Mutating a minibinder against an Hpt domain

The target is an Hpt domain-containing protein from Paraburkholderia phenoliruptrix: MNRSPEPFDRRYLHALVEEGLNLSAFLDGWCQAMCDDLNRLRELQREGDFAPVPRLLHRLSGALGLVGAHSLMEALRQGQAAASGQDGASIDLLAERIQTLIGQLQAVGDEHGAACHD

The starting binder, a minibinder of 69 residues, is: DIDDEPEAIKDIVKPISSYGGGEHSEKIKIIVERLANLLIYDNLFDDKDDESDMVEEFLDVIARILARQ

In silico complex, binder last:
């Protein structure tokens, strides 16, 4: 259950670098995609349109998997699978956790792009 | 280790070539396989249907990120 002290797993980021990806560029695109999806989720909540929410949560969970955000990934999958997984309060808490993660990974990407000596 | 590659990953990886073709498709395939193996090794898939769906989302997200470069 409590597997990682960080909300993401650097092994996943390391694997991307080993495959030749520019980590800063990847994380910038990842963060942008996550922000877009999160904004869409919040729009759906405001509109009261919950029919697309499970699919969007699944999409977010996949994106979280790319950076090894295991705890958030599992929380989203559980919310997606549960009959009441679309309740507004639960989704708001998950969205706030994801927003915090986005900020952390943006900082990692900025640090990596600015200082290539790690 | 044993040959423990999930069947769902193989089915998902096949469509990558139809999505972009050429160099980008091959790079995406390699990355997806590596990250999917990490997730399987970390025991994050609790349901085999979820494995297939999650790997498909991997491909979509990675393809969108790479296309923006």
């Amino acid at each position: 259950m409590n597997r990682s002290p960080e909300p993401f797993d650097r092994r996943y980021l390391h694997a991307l670098v080993e495959e030749g990806l520019n980590l800063s560029a990847f994380l910038d695109g990842w963060c942008q995609a996550m922000c877009d999806d999160l904004n869409r989720l919040r729009e759906l909540q405001r509109e009261g349109d919950f029919a697309p929410v499970p699919r969007l949560l699944h999409r977010l969970s996949g994106a979280l998997g790319l950076v090894g955000a295991h705890s958030l990934m599992e929380a989203l999958r559980q919310g997606q699978a549960a009959a009441s997984g679309q309740d507004g309060a639960s989704i708001d808490l998950l969205a706030e956790r994801i927003q915090t993660l986005i900020g952390q990974l943006q900082a990692v990407g900025d640090e990596h792009g600015a200082a290539c000596h790690d | 280790d044993i040959d423990d590659e999930p069947e769902a990953i193989k089915d998902i990886v096949k469509p990558i070539s139809s999505y972009g073709g050429g160099e980008h498709s091959e790079k995406i395939k390699i990355i997806v396989e590596r990250l999917a193996n990490l997730l399987i090794y970390d025991n994050l898939f609790d349901d085999k249907d979820d494995e297939s769906d999650m790997v498909e989302e991997f491909l979509d997200v990675i393809a969108r990120i790479l296309a923006r470069q």

The site is a mostly helical face of the target. It offers hydrophobic side chains such as Tyr12, Phe26, Leu66 and Met73, glycines at 29, 62 and 65, and charged groups including Glu18, Glu19 and Arg77. Every structure and outcome here is a computed prediction, untested by experiment.

Each variant mutates the parent sequence, meaning the best binder so far. The first parent has no reliable placement on the target, so we cannot say what its residues touch.

We begin with L44I, in a binder loop, and E57D, in its third helix. In predicted binding, is this variant an improvement or a regression?

Prediction: Neither; it performs on par, and the parent stays. Ile44 rests against target His70 and Met73, and Asp57 hydrogen-bonds to target His58, but these contacts bring no clear advantage.

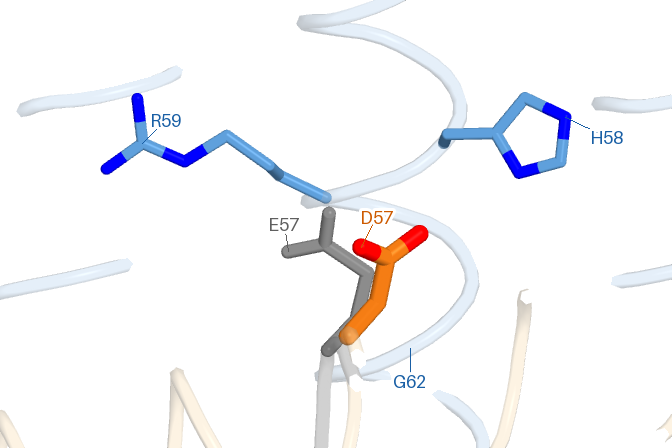
E57D near target His58, Arg59 and Gly62, with the old side chain gray, the new one orange and target residues blue. These views use one predicted model apiece and draw its polar contacts as dashes; only those that persist from model to model count as bonds in the text.

Take I31R in the second helix, with L44G and F45Q in the loop. Is this variant expected to bind more tightly than the parent?

Prediction: No; binding is weaker. No trustworthy pose emerges. Losing three hydrophobic side chains may cost the binder some of its own packing.

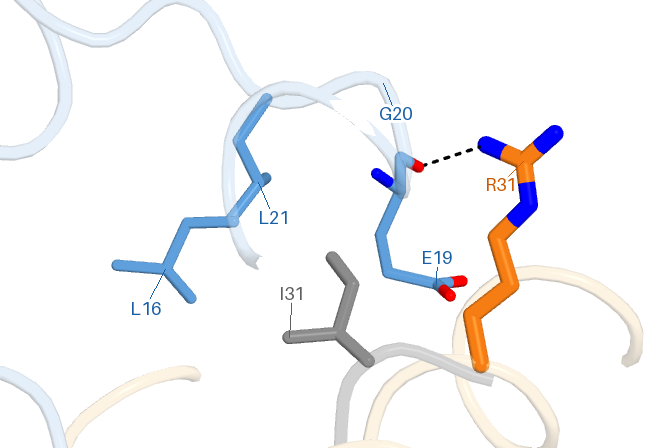
I31R near target Leu16, Glu19 and Leu21.

L35Q puts a polar amide in place of a leucine in the second helix. Is modelled binding worse or better?

Prediction: Worse. The placement remains uncertain, but the mutation stands alone, suggesting that position 35 prefers a hydrophobic side chain.

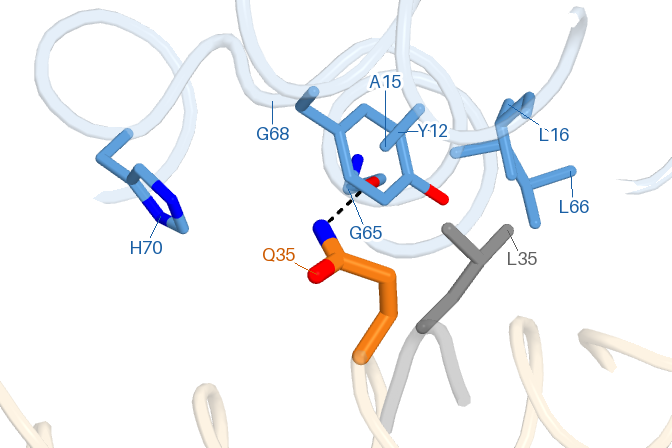
L35Q near target Tyr12, Leu16 and Leu66.

L38F and L39F make two neighbouring leucines of that helix aromatic. Does this improve predicted binding or set it back?

Prediction: Neither; it matches the parent, which we keep. The extra bulk does not settle the binder onto the target.

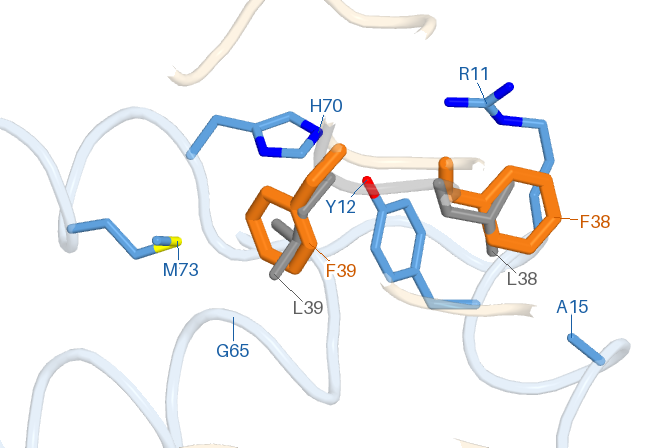
L38F and L39F near target Tyr12, His70 and Met73.

Now pair D42Y, in the second helix, with I65Q, in the third. Should we expect tighter binding?

Prediction: No; it weakens. One mutation removes a charge and the other makes a hydrophobic position polar, and without a dependable pose we cannot tell which matters.

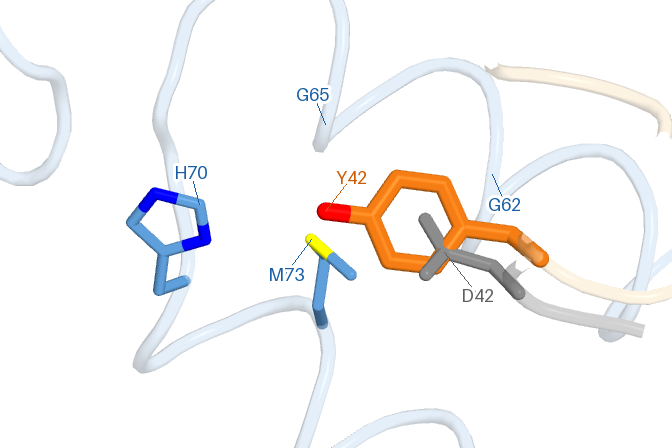
D42Y near target His70 and Met73, with the old binder overlaid on the new pose.

E57D by itself shortens an acidic side chain by one carbon. Is computed binding worse or better for it?

Prediction: Neither; it is about unchanged. The binder still finds no definite position, and the mutation is set aside.

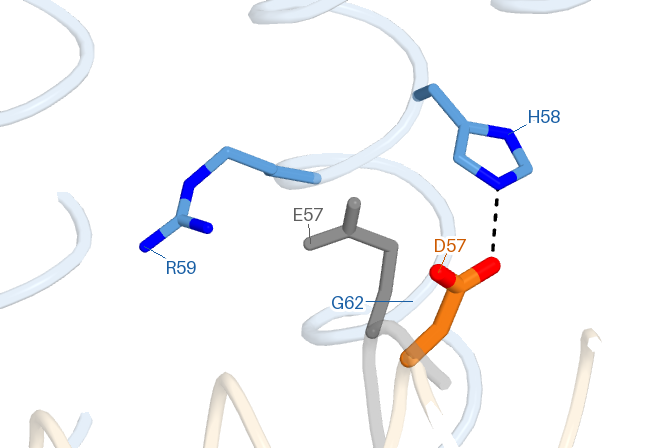
E57D near target His58, Arg59 and Gly62.

Consider R34H and D42E in the second helix, plus M54V in the third. Is that a predicted improvement or a regression?

Prediction: A regression. There are no reliable contacts to explain it, though valine generally suits a helix less well than methionine.

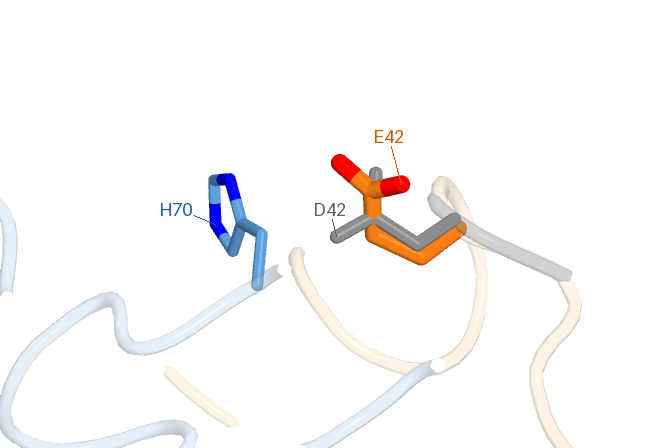
D42E near target His70, with the old binder overlaid on the new pose.

The next variant combines L39D in the second helix with D53S and R68W in the third. Is it modelled to bind more tightly?

Prediction: No; binding is weaker, and the pose is still unresolved. A charge replacing Leu39 could disturb hydrophobic packing, but any of the three may contribute.

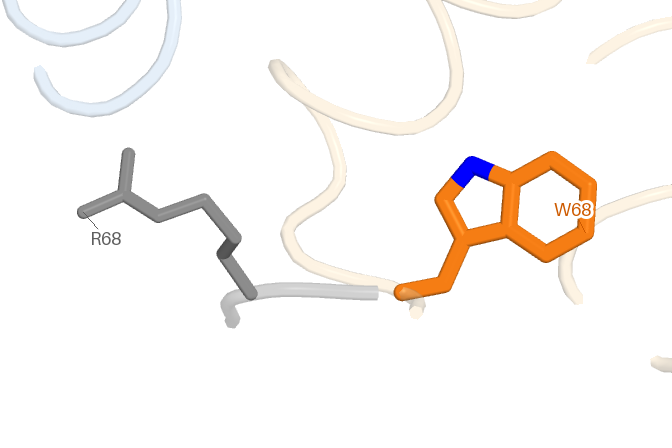
R68W, with the old binder overlaid on the new pose and no target residue near enough to draw.

F58M swaps a rigid ring in the third helix for a flexible, unbranched side chain. Is predicted binding worse or better?

Prediction: Far better, and this variant becomes the parent. The binder now has a defined pose, with Met58 lying against target Gly62 and Leu66. Glycine leaves a helix's backbone exposed, and methionine probably fits this shallow surface where phenylalanine is too bulky.

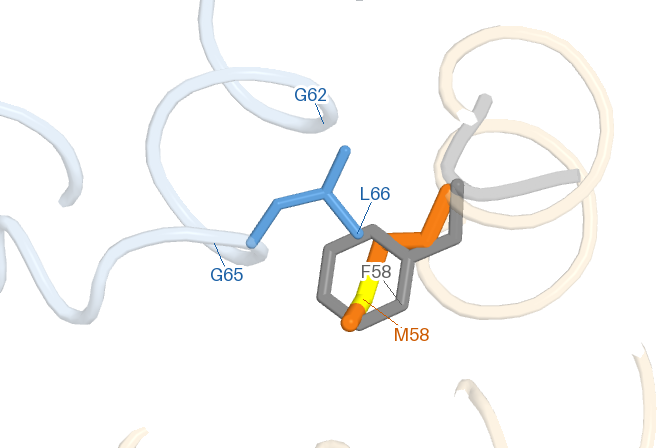
F58M near target Gly62, Gly65 and Leu66.

What about I30Y, R34T and D42I, all in the second helix? Ile30 grazes target Glu19, and Arg34 forms salt bridges with target Glu18 and Glu19. Asp42, though near the like-charged target Asp9, pairs with target Arg11 and hydrogen-bonds to target Tyr12 and His70. Do we expect an improvement or a regression?

Prediction: A large regression, with a different pose. Tyr30 meets target Tyr12 and Ala15, Thr34 hydrogen-bonds to that tyrosine, and Ile42 holds no steady contact. The lost charge pairs probably helped to position the helix.

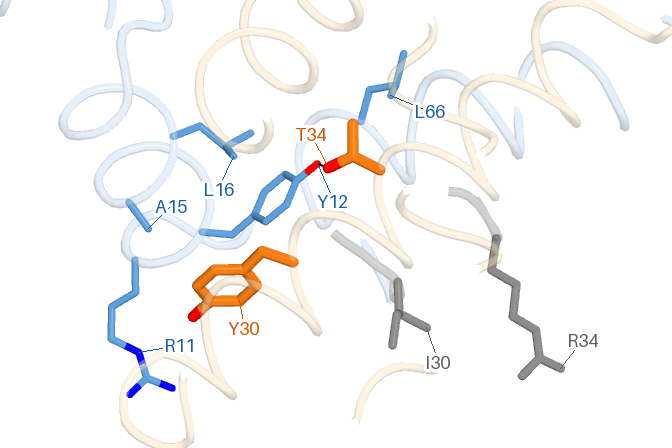
R34T and I30Y near target Tyr12, Ala15 and Leu16, with the old binder overlaid on the new pose.

R64K, I65L and L66P change the end of the third helix. Arg64 sits near the like-charged target Arg59, Ile65 covers target Phe26, Gly29 and Trp30, and Leu66 touches target Leu21. Is tighter binding predicted?

Prediction: No; it is weaker. Lys64 keeps the charge conflict, Leu65 misses target Trp30, and Pro66 contacts target Gly29 instead of Leu21. Binder Leu38 also loses its backbone hydrogen bond to target Tyr12. Poorer packing and a proline straining the helix are both plausible causes.

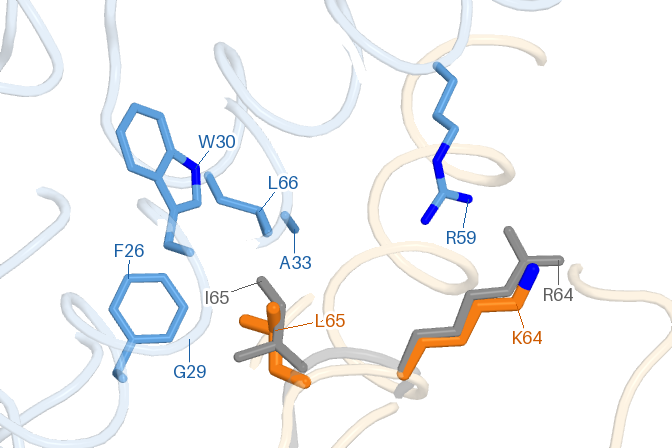
I65L and R64K near target Phe26, Gly29, Trp30 and Arg59.

Now try L44M with E57D. Leu44 lies on target His70, Met73 and Glu74, with a backbone hydrogen bond to target Arg77, while Glu57 lies along target His58, Arg59 and Gly62. Is modelled binding worse or better?

Prediction: Better, and both mutations carry forward. Met44 retains the contacts with target His70, Met73 and Arg77, and Asp57 gains a hydrogen bond to target His58. That bond or methionine's adaptable shape may help. E57D alone was neutral, but on a different parent, so we cannot divide the credit.

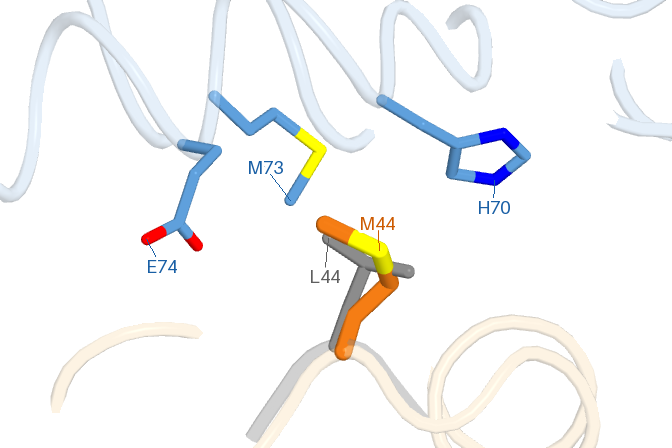
L44M near target His70, Met73 and Glu74.

I31V, D50E and M54L are all conservative. Ile31 touches target Glu19 and Leu21, Asp50 forms a salt bridge with target Arg77, and Met54 rests on target Ser61 and Met73. Does computed binding improve or regress?

Prediction: It regresses. Val31 and Glu50 keep their partners, while Leu54 trades target Met73 for Gly62. Shorter hydrophobic side chains may fill the interface less well, despite a few new contacts elsewhere.

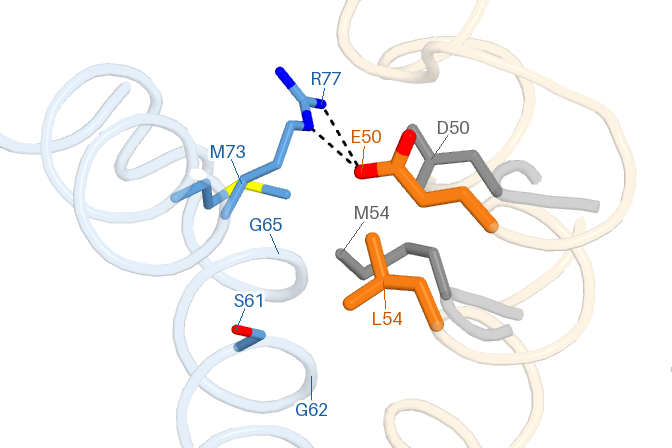
M54L and D50E near target Ser61, Gly62, Met73 and Arg77.

E56P changes a third-helix residue with no steady target contact. Is the variant expected to bind more tightly?

Prediction: No; binding is weaker. Pro56 makes no lasting contact either, yet binder Asp50 loses its salt bridge to target Arg77. Proline cannot donate a backbone hydrogen bond, so it likely distorts the helix that presents the contacting residues.

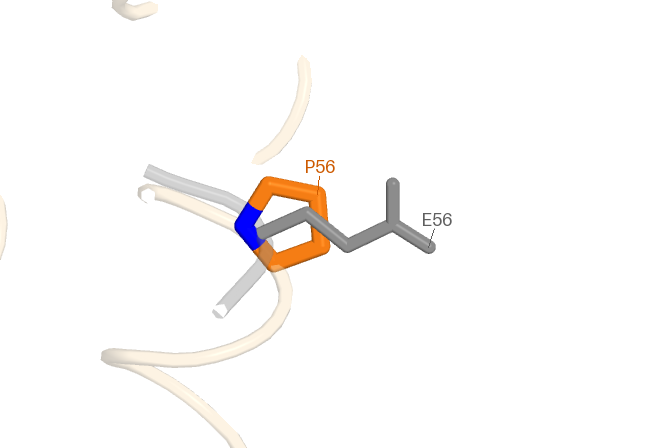
E56P, with no target residue near enough to draw.

Turn to I30V, L35R and D46R. Ile30 only brushes target Glu19, as loop residue Asp46 does target Arg77, whereas Leu35 nestles against target Tyr12 and Leu66. Is predicted binding worse or better?

Prediction: Far worse. Val30 loses contact, and Arg46 lies against target Arg77, a like charge. Arg35 pairs with target Glu19 but leaves Tyr12 and sits against target Leu16 and Leu66. A charge among leucines is probably costly, which agrees with L35Q, though it is not isolated here.

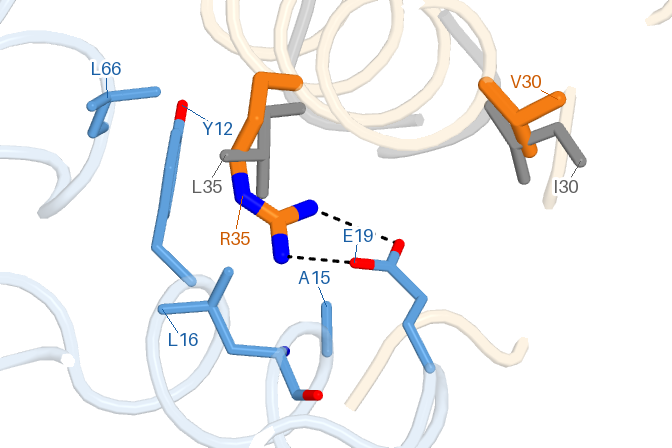
L35R and I30V near target Tyr12, Leu16, Glu19 and Leu66.

Suppose we make K27Q, I30R and D50Q. Lys27 skims target Glu19, Gly20 and Leu21, Ile30 just reaches that same glutamate, and Asp50 has its salt bridge to target Arg77. Is this a modelled improvement or a regression?

Prediction: An improvement, and all three enter the parent. Gln27 hydrogen-bonds to the backbone of target Glu19, and Arg30 forms a salt bridge with its side chain. Gln50 stays against target Arg77 without the charge pair. Replacing glancing contacts with matched polar ones is the likely benefit, though no mutation is tested alone.

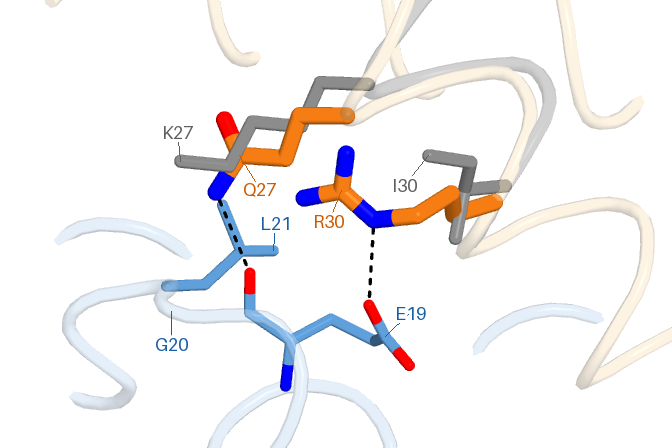
K27Q and I30R near target Glu19, Gly20 and Leu21.

R68A trims the side chain that forms a salt bridge with target Asp36. Is the variant predicted to bind more tightly?

Prediction: No, binding is essentially unchanged, so the parent keeps Arg68. Ala68 has no steady contact. A salt bridge at the binder's tip, probably exposed to water, seems to be worth little.

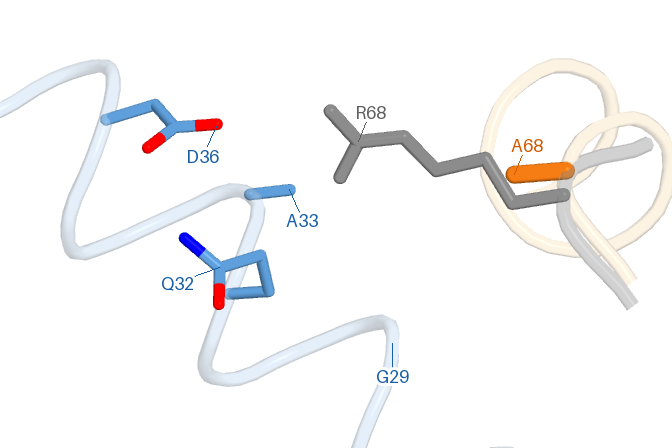
R68A near target Gln32, Ala33 and Asp36.

Next come D53L and I65Q. Asp53 lightly touches target His58, and Ile65 sits on target Phe26, Gly29 and Trp30. Is computed binding worse or better?

Prediction: Much worse. Leu53 leans on target His58, while binder Asp57 loses that contact and binder Met58 loses target Gly65. Gln65 hydrogen-bonds to the backbone of target Trp30 but no longer packs against that residue. An amide probably suits this aromatic patch poorly, although D53L may share the blame.

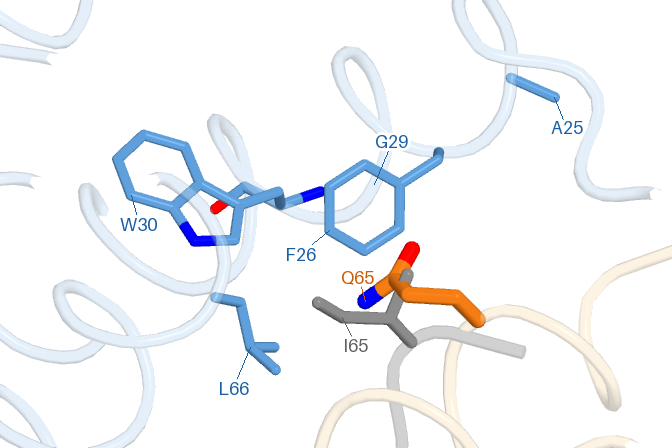
I65Q near target Phe26, Gly29 and Trp30.

Consider I31V, N37T and L38M in the second helix. Ile31 contacts target Glu19 and Leu21, Asn37 has no steady partner, and Leu38 meets target Tyr12 through packing and a backbone hydrogen bond. Is the predicted change an improvement or a regression?

Prediction: A regression. Met38 keeps target Tyr12 and adds Arg11, Thr37 stays out of contact, and Val31 loses target Leu21. Binder Met58 and Ile62 also slip from target Gly65 and Leu66, respectively. Looser central packing may explain it, as may the poorer helix-forming tendency of valine and threonine.

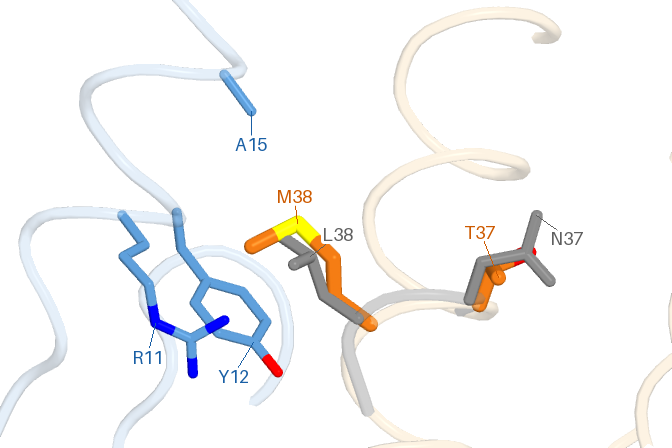
L38M and N37T near target Arg11, Tyr12 and Ala15.

The best design overall carries K27Q, I30R, L44M, D50Q, E57D and F58M. It is predicted to bind far better than the start, with a confidently modelled interface: DIDDEPEAIKDIVKPISSYGGGEHSEQIKRIVERLANLLIYDNMFDDKDQESDMVEDMLDVIARILARQ

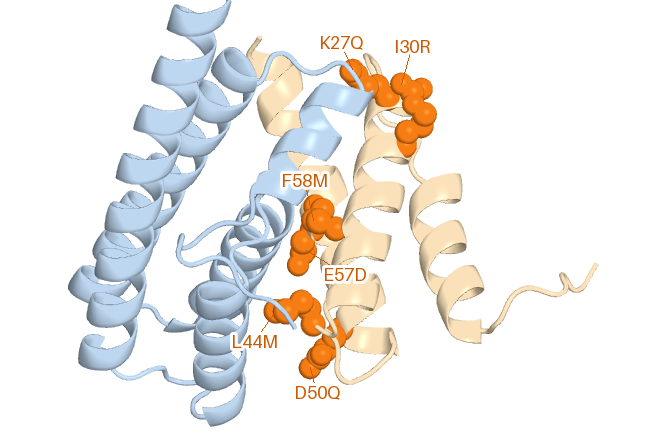
The final complex, with the target pale blue, the binder pale orange and the side chains that differ from the start as orange spheres.

So what does this target want? The predictions favor two binder helices with a hydrophobic centre. The clearest preference is methionine over phenylalanine at binder position 58, against target Gly62, Gly65 and Leu66. Around it, they favor Leu35 on target Tyr12 and Leu66, Ile65 on target Phe26 and Trp30, Ile31 on target Leu21, and Met44 and Met54 on target Met73. Binder Leu38, Leu39, Val61 and Ile62 complete this surface.

At the rim, the predictions favor polar partners: binder Gln27, Arg30 and Arg34 for the acidic patch of target Glu18 and Glu19, binder Asp42 for target Arg11, Tyr12 and His70, and binder Asp57 beside target His58. Most of these preferences rest on grouped mutations and are correspondingly tentative. The salt bridges from binder positions 50 and 68 appear dispensable.

The predictions count against proline within the third helix, polar side chains at binder positions 35 and 65, shortening Ile31, and stripping the charges from Arg34 and Asp42 together. A new hydrogen bond or salt bridge seems a poor bargain when it displaces hydrophobic packing.